# Nanobody replacements at the ApaG interface

The target is the Co2+/Mg2+ efflux protein ApaG from Deinococcus.

Target sequence: MPRPAPPYQSAALPVRVTVHAQAHHLPQYSRPEGQCFAYVVRLENEDDQTWRLISRYWLITDSKGRCTEVEGEGVVGQQPLLAAGAVFVYDSFVTVPDAPARMAGHYIMENAWGERCQVEISAFRLVVDERLLN

Starting nanobody, numbered sequentially rather than by an antibody scheme: QVQLVESGGGMVQPGGSLRLSCAASGFTFGLYNMSWVRRAPGKGPEWVSTITAFILYTDYADSVKGRFTISRDNAKNTLYLQMNSLKPEDTALYYCAKVDNSGGSGKDYWGQGTQVTVSS

Predicted starting complex, target first:
Amino acid sequence: MPRPAPPYQSAALPVRVTVHAQAHHLPQYSRPEGQCFAYVVRLENEDDQTWRLISRYWLITDSKGRCTEVEGEGVVGQQPLLAAGAVFVYDSFVTVPDAPARMAGHYIMENAWGERCQVEISAFRLVVDERLLN
Amino acid sequence: QVQLVESGGGMVQPGGSLRLSCAASGFTFGLYNMSWVRRAPGKGPEWVSTITAFILYTDYADSVKGRFTISRDNAKNTLYLQMNSLKPEDTALYYCAKVDNSGGSGKDYWGQGTQVTVSS
């Protein structure tokens, strides 16, 4: 049991790490059997303590309700350490068999005392540009 | 069969510059984030820098910020590292790495490395 150390630790406060994500269709990398999307994620630590990103979870849901789960340590080969006020930006890609689709998820973050929290990622859509469907 | 071939290493004096290149093949280069990693004698791997595939966001280890610049040319399937103001502690085998963006398999693909030696 990690010792909650009230003498060593101020009162726990709600974690203020925000996540913004959006996707862009990549027609040059898309095939009839699968549509490729880049997604850009921006994390901002609005908290007054340092949080390290430990792991990620993604739930990808197609228009038929079929789900694909992605889970792993870190992001883009890193477990970034976000000091108070820090911003971390990365991009990645995902391929889905059917668009439109939806991505949502969360990060697990850890502070200097080993306390972990779950930071939600609001759902965003994976949609194909209409002009590229001609 | 991912292939990453680094070049441009060599011996330089402190304060000197080198430009490393990495030729990539066997995968769709423009989709993947790319990194430089180095291994100094007797030490484990140290992350140096990453450049993202889509928005070309760059990040650096504190020890190299302001001195090193990562870049890529997706038309040529090539990753670069411009190293300026080199120090003896930059002596290492430098590897180009394909970052696993998609699943967290934990598997990086590295090249053979190119040796950088900084000494008087």

The structures here are predictions, and every binding outcome is inferred from them without any measurement.

## CDR3 and the flank of CDR2

The first variant, G104Y, replaces a binder CDR3 glycine that only grazes target R56. By the score it is about level with the start, which stays the running best. The tyrosine lies against target I60, V70 and V94 and hydrogen-bonds to the T95 backbone, while the backbone of binder G103 gains a bond to target S92. These added contacts bring no clear benefit, perhaps because rearranging the loop has a cost.

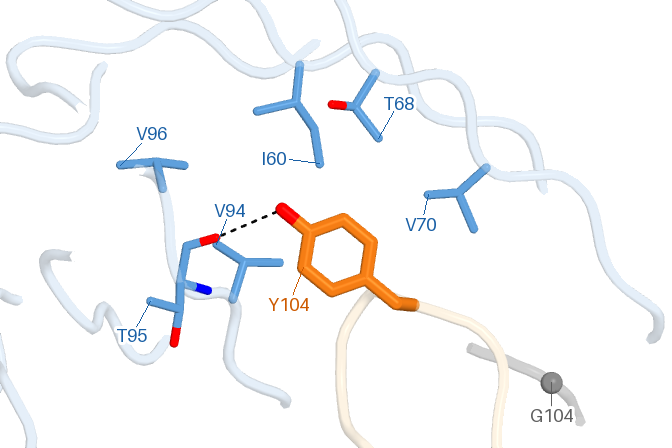
G104Y near target I60, V70, V94 and T95, with the old binder laid onto the new pose, the old residue gray, the new one orange and target residues blue. The close-ups each come from a single predicted structure, whose polar contacts are dashed; the text goes by what most predictions agree on, which may be fewer bonds.

In CDR2, Y57W enlarges an aromatic residue that rests on target V89. This variant is inferior by the score. No reliable pose emerges, so it is only a guess that the larger ring is hard to accommodate beside this target strand.

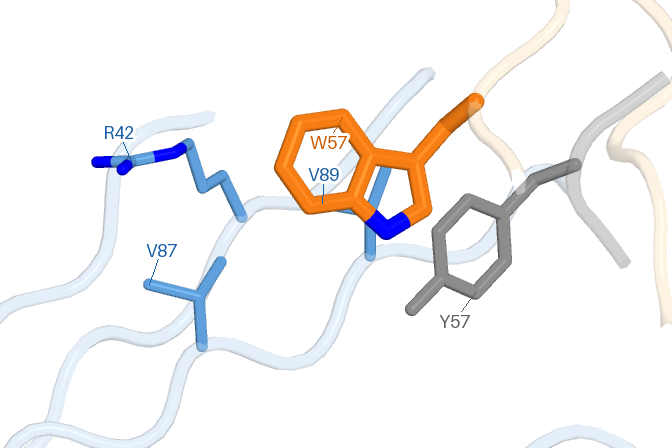
Y57W with target R42, V87 and V89.

G103E puts an acidic side chain on a CDR3 glycine that brushes target R56 and V70. The score rates it inferior to the running best. Yet the glutamate forms a salt bridge with target R56, hydrogen-bonds to Y39, contacts V70 and pairs backbone to backbone with F93. Glycine's conformational freedom may be worth more here than those interactions.

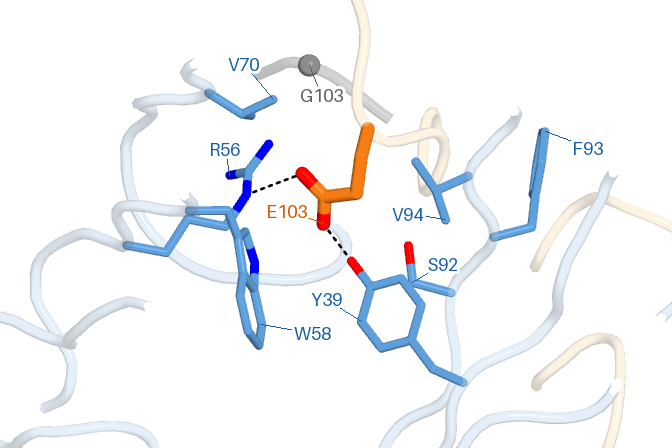
G103E near target Y39, R56, V70 and F93, with the old binder laid onto the new pose.

Binder N101, also in CDR3, sits against target S92 and F93, with a hydrogen bond from its backbone to S92. The replacement N101L leaves the score essentially unchanged and is not kept. Leucine contacts target V76 and F93, and its backbone bonds to R56 instead, which looks like an even trade.

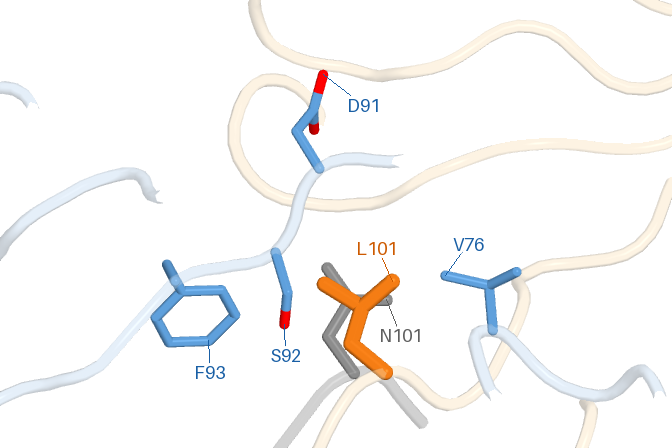
N101L with target V76, D91, S92 and F93.

## Aliphatic side chains in CDR1 and CDR2

L31N changes the CDR1 leucine that nestles against target Y29 and F93. The result is far inferior by the score, and the complex cannot be modelled with confidence. Asparagine is close to leucine in size, but its polar amide is probably a poor partner for these aromatic rings.

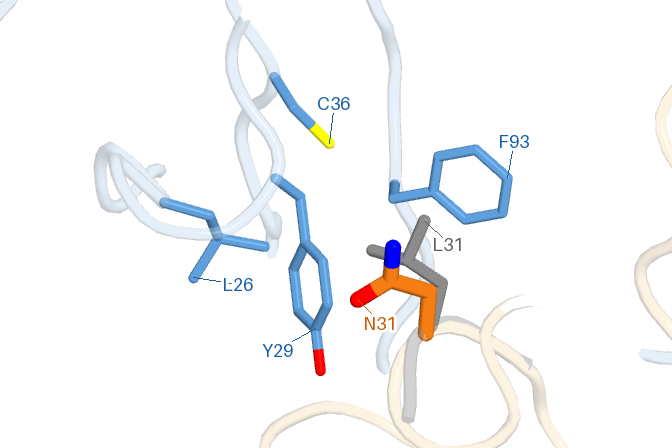
L31N laid onto the earlier design's pose, near target L26, Y29, C36 and F93.

Binder I55 in CDR2 touches target V40 and hydrogen-bonds through its backbone to target D91. With I55N, the design is inferior by the score. Its pose is uncertain, but since asparagine can offer the same backbone bond, the likelier cost is the loss of nonpolar contact with V40.

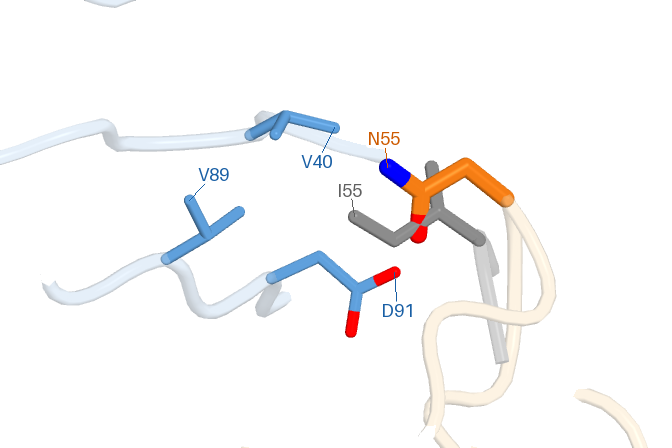
I55N with target V40, V89 and D91.

## CDR3 from position 103 to 107

K107Y replaces a CDR3 lysine that has no consistent contact with the target. It is far superior by the score and becomes the running best, so subsequent variants carry Y107. The tyrosine only skims target loop residues G77 and Q78, and binder N101 now bonds to target S92 through its side chain instead of its backbone. These small changes do not explain so large a gain, though the ring may help settle CDR3.

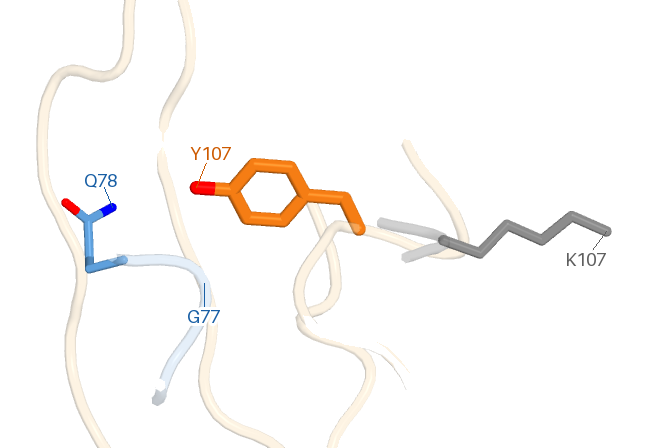
K107Y beside target G77 and Q78.

On this background, binder G103 lightly touches target R56, V70, E71 and G72, and G103L gives it a branched, nonpolar side chain. By the score, the variant is far inferior. Leucine reaches target V70 and V94 and makes backbone bonds to R56 and F93, but binder L31 loses contact with target C36, and binder I55 no longer presses against target D91. Fitting a side chain here seems to disturb the other loops.

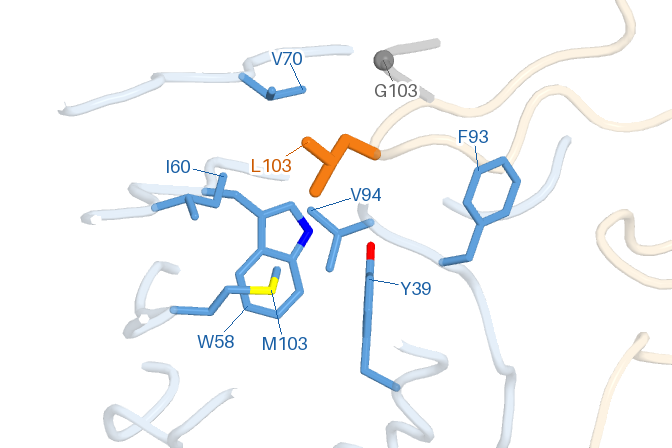
G103L near target Y39, W58, V70, F93 and V94, with the old binder laid onto the new pose.

G104P stiffens the neighbouring binder glycine, which has only a glancing contact with target R56. The score is comparable, and the running best stands. Proline gains a backbone-to-backbone hydrogen bond with target E73. With both tyrosine and proline tolerated, position 104 appears permissive.

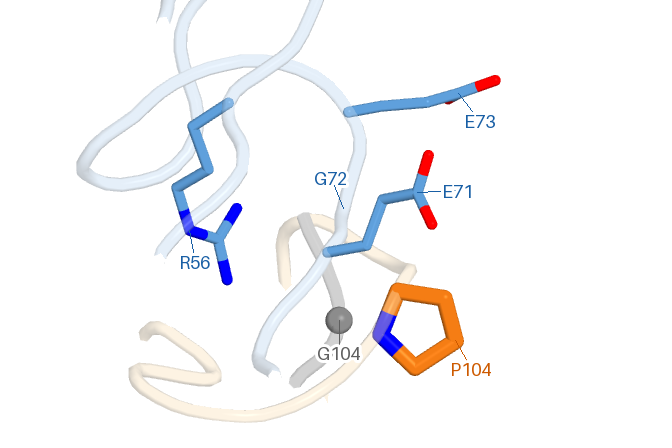
G104P with target R56, E71, G72 and E73.

Next, S105Y enlarges a CDR3 serine that leans on target E73. It proves inferior by the score. The tyrosine pairs with the E73 backbone and spreads over target E73, G77, Q78 and Q79, while binder I55 loses its packing against target D91. The wider CDR3 footprint may come at the expense of CDR2's fit.

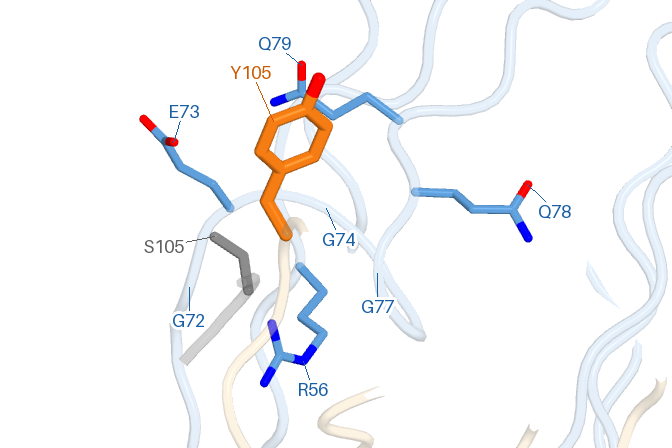
S105Y with target E73, G77, Q78 and Q79.

## CDR1 and CDR2 around target D91 and F93

Binder F54 in CDR2 covers target H24, L26, A38, V40 and D91, and its backbone bonds to D91. F54L, which keeps the position nonpolar, is far inferior by the score. Leucine retains A38 and D91 but gives up H24, L26 and V40, and binder I55 also packs less against D91. New CDR3 contacts with target S92 and R56 do not compensate, suggesting that this patch needs the breadth of the ring.

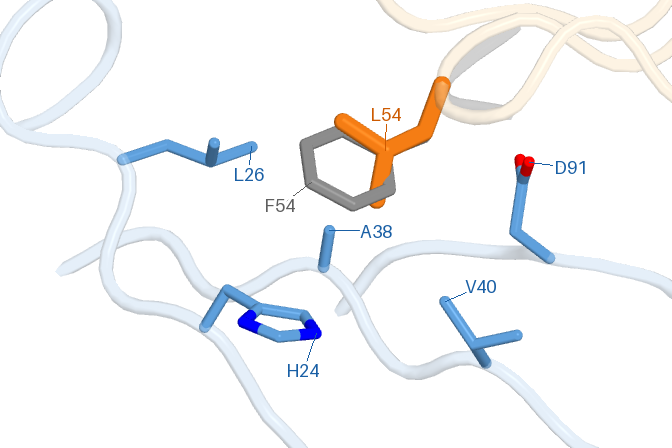
F54L with target H24, L26, A38, V40 and D91.

N33S shortens a CDR1 asparagine that hydrogen-bonds to the backbone of target D91. This variant is superior by the score, and S33 joins Y107 in the running best. Serine gives up that bond and sits against target V76. A smaller residue may fit more comfortably here, although the contacts alone do not establish why.

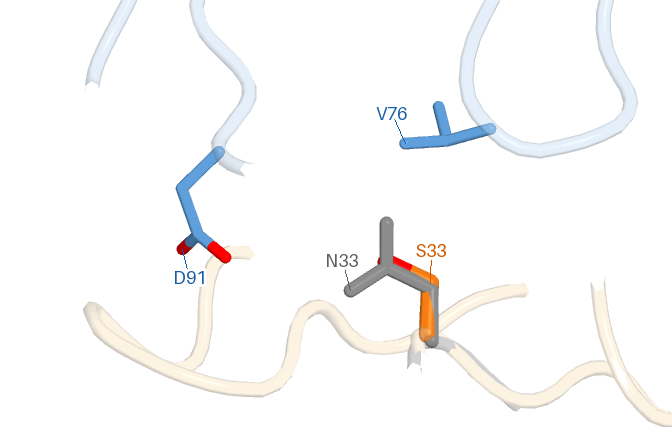
N33S with target V76 and D91.

F54K puts a flexible, charged chain in place of the binder ring that spans target H24, L26, A38, V40 and D91. The score places it far inferior to the running best. Lysine keeps H24, A38 and D91 but misses L26 and V40. Binder T52 also stops packing against D91, and binder N101 loses its bond to the target F93 backbone. Both replacements of F54 abandon target L26 and V40, which points to those hydrophobic contacts as important.

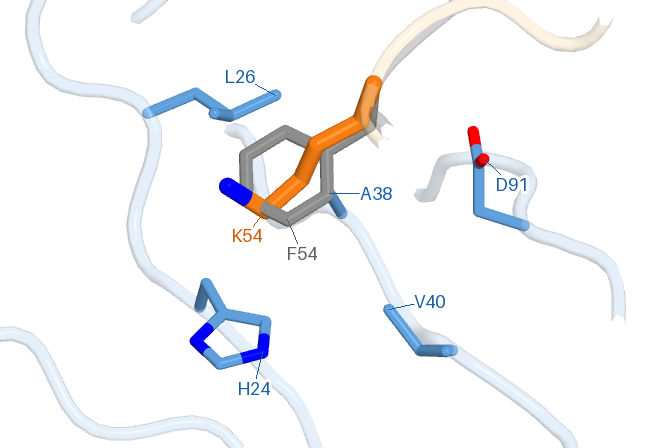
F54K with target H24, L26, A38, V40 and D91.

Back in CDR1, L31W places a large aromatic group where leucine meets target Y29 and F93. It comes out far inferior by the score, with no dependable pose. Taken with L31N, this suggests that the site selects for shape as well as nonpolar character.

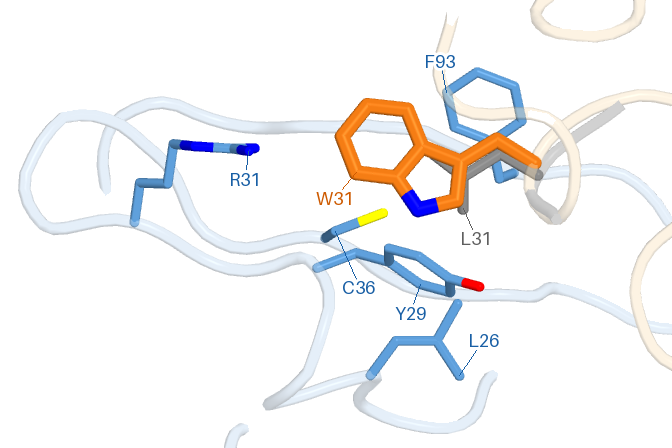
L31W laid onto the earlier design's pose, near target L26, Y29, R31, C36 and F93.

Binder A53 in CDR2 contributes a backbone hydrogen bond to target D91, and A53Y adds a phenol ring to it. The design is far inferior by the score. Tyrosine bonds to the target S92 backbone, but the pose shifts, and binder S33, I55 and N101 lose interactions with target V76, D91 and S92, respectively. The original arrangement probably has room only for a small residue.

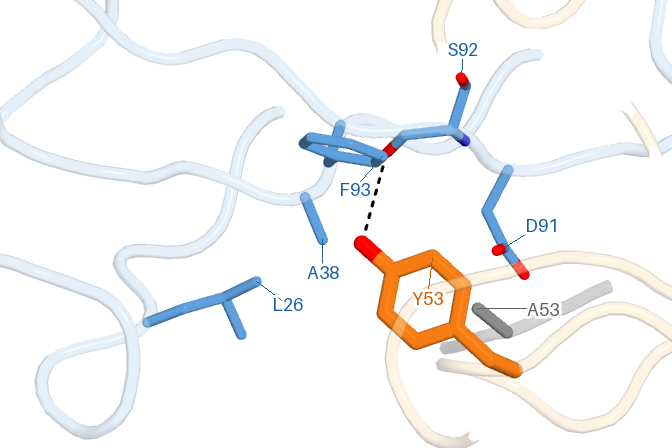
A53Y with target L26, A38, D91, S92 and F93.

L31Y tries a smaller aromatic than tryptophan in place of the leucine beside target Y29 and F93. By the score, it too is far inferior. Tyrosine contacts target Y29, C36 and F93, but binder F54 trades target H24 and V40 for S92 and F93, and binder N101 loses its bond to the F93 backbone. The extra bulk apparently draws F54 off its patch.

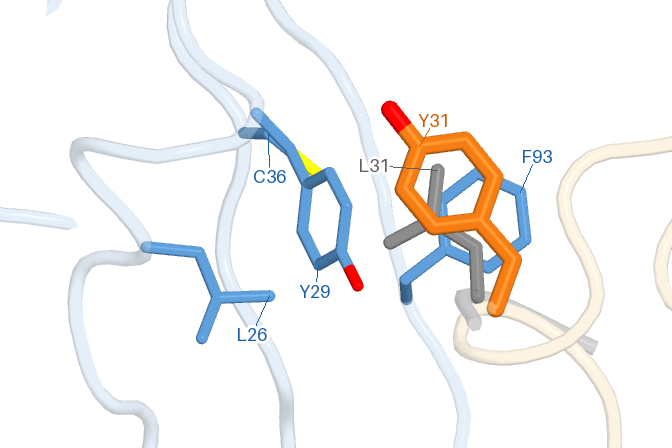
L31Y with target L26, Y29, C36 and F93.

## Positions facing target R56 and V89

G103M introduces an unbranched side chain where the binder glycine skims target R56, V70, E71 and G72. The outcome is inferior by the score. Methionine makes only a backbone bond to R56, while binder S105 gains a bond to the target E73 backbone. Charged, branched and flexible replacements all fall short, consistent with the loop preferring glycine here.

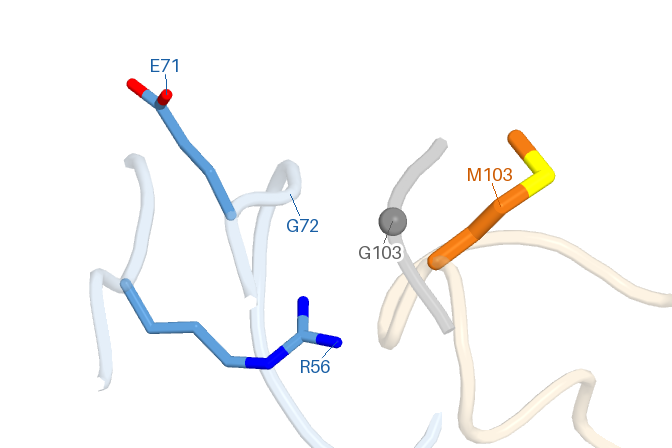
G103M with target R56, E71 and G72.

Y57A removes the CDR2 ring that lies on target V89. The variant is superior by the score and becomes the running best. Alanine hardly reaches V89, so added contact cannot explain the gain. Since tryptophan has the opposite effect, bulk here may hinder the seating of CDR2.

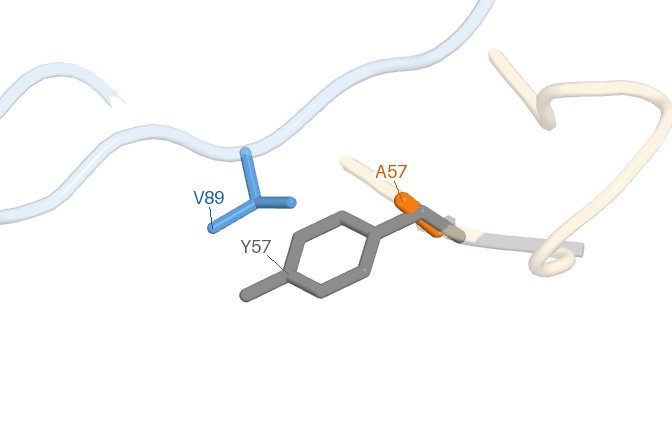
Y57A beside target V89.

## The interface as a whole

The overall best design carries N33S, Y57A and K107Y. It is far superior to the start by the score, and its interface is predicted with confidence.

Final sequence: QVQLVESGGGMVQPGGSLRLSCAASGFTFGLYSMSWVRRAPGKGPEWVSTITAFILATDYADSVKGRFTISRDNAKNTLYLQMNSLKPEDTALYYCAKVDNSGGSGYDYWGQGTQVTVSS

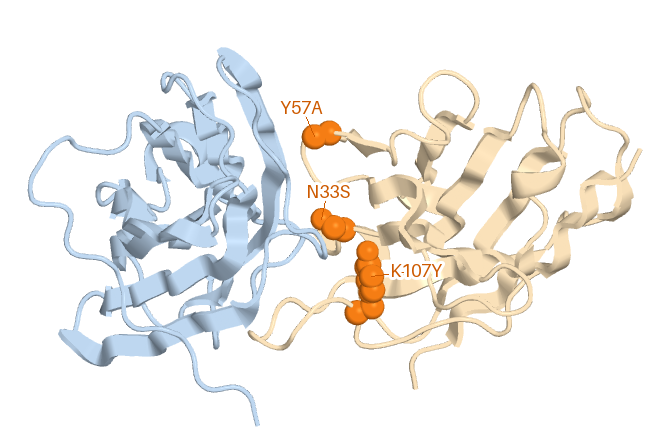
The final complex, with the target pale blue, the binder pale orange and the side chains that differ from the start as orange spheres.

The predictions favor a binder anchored around target D91, which accepts hydrogen bonds from binder T52 and the backbones of A53, F54 and I55. Closely fitted nonpolar side chains surround this anchor. Binder F54 spans target H24, L26, A38 and V40, binder I55 adds contact with V40, and binder L31 meets target Y29, C36 and F93, supported by binder T28 and Y32. Small residues are preferred at binder positions 33, 53 and 57.

In CDR3, the predictions favor glycine at 103, serine over tyrosine at 105, and tyrosine at 107, which in the final model rests on target G77 and hydrogen-bonds to its backbone. Binder V99 and framework W47 engage the same target loop, while binder positions 101 and 104 tolerate the replacements tried.

The predictions argue against polar residues at binder positions 31 and 55, large rings at 31, 53 and 57, and removal of the ring at 54. They also give no reason to pursue extra contacts for their own sake, especially when those contacts loosen the fit of CDR1 and CDR2.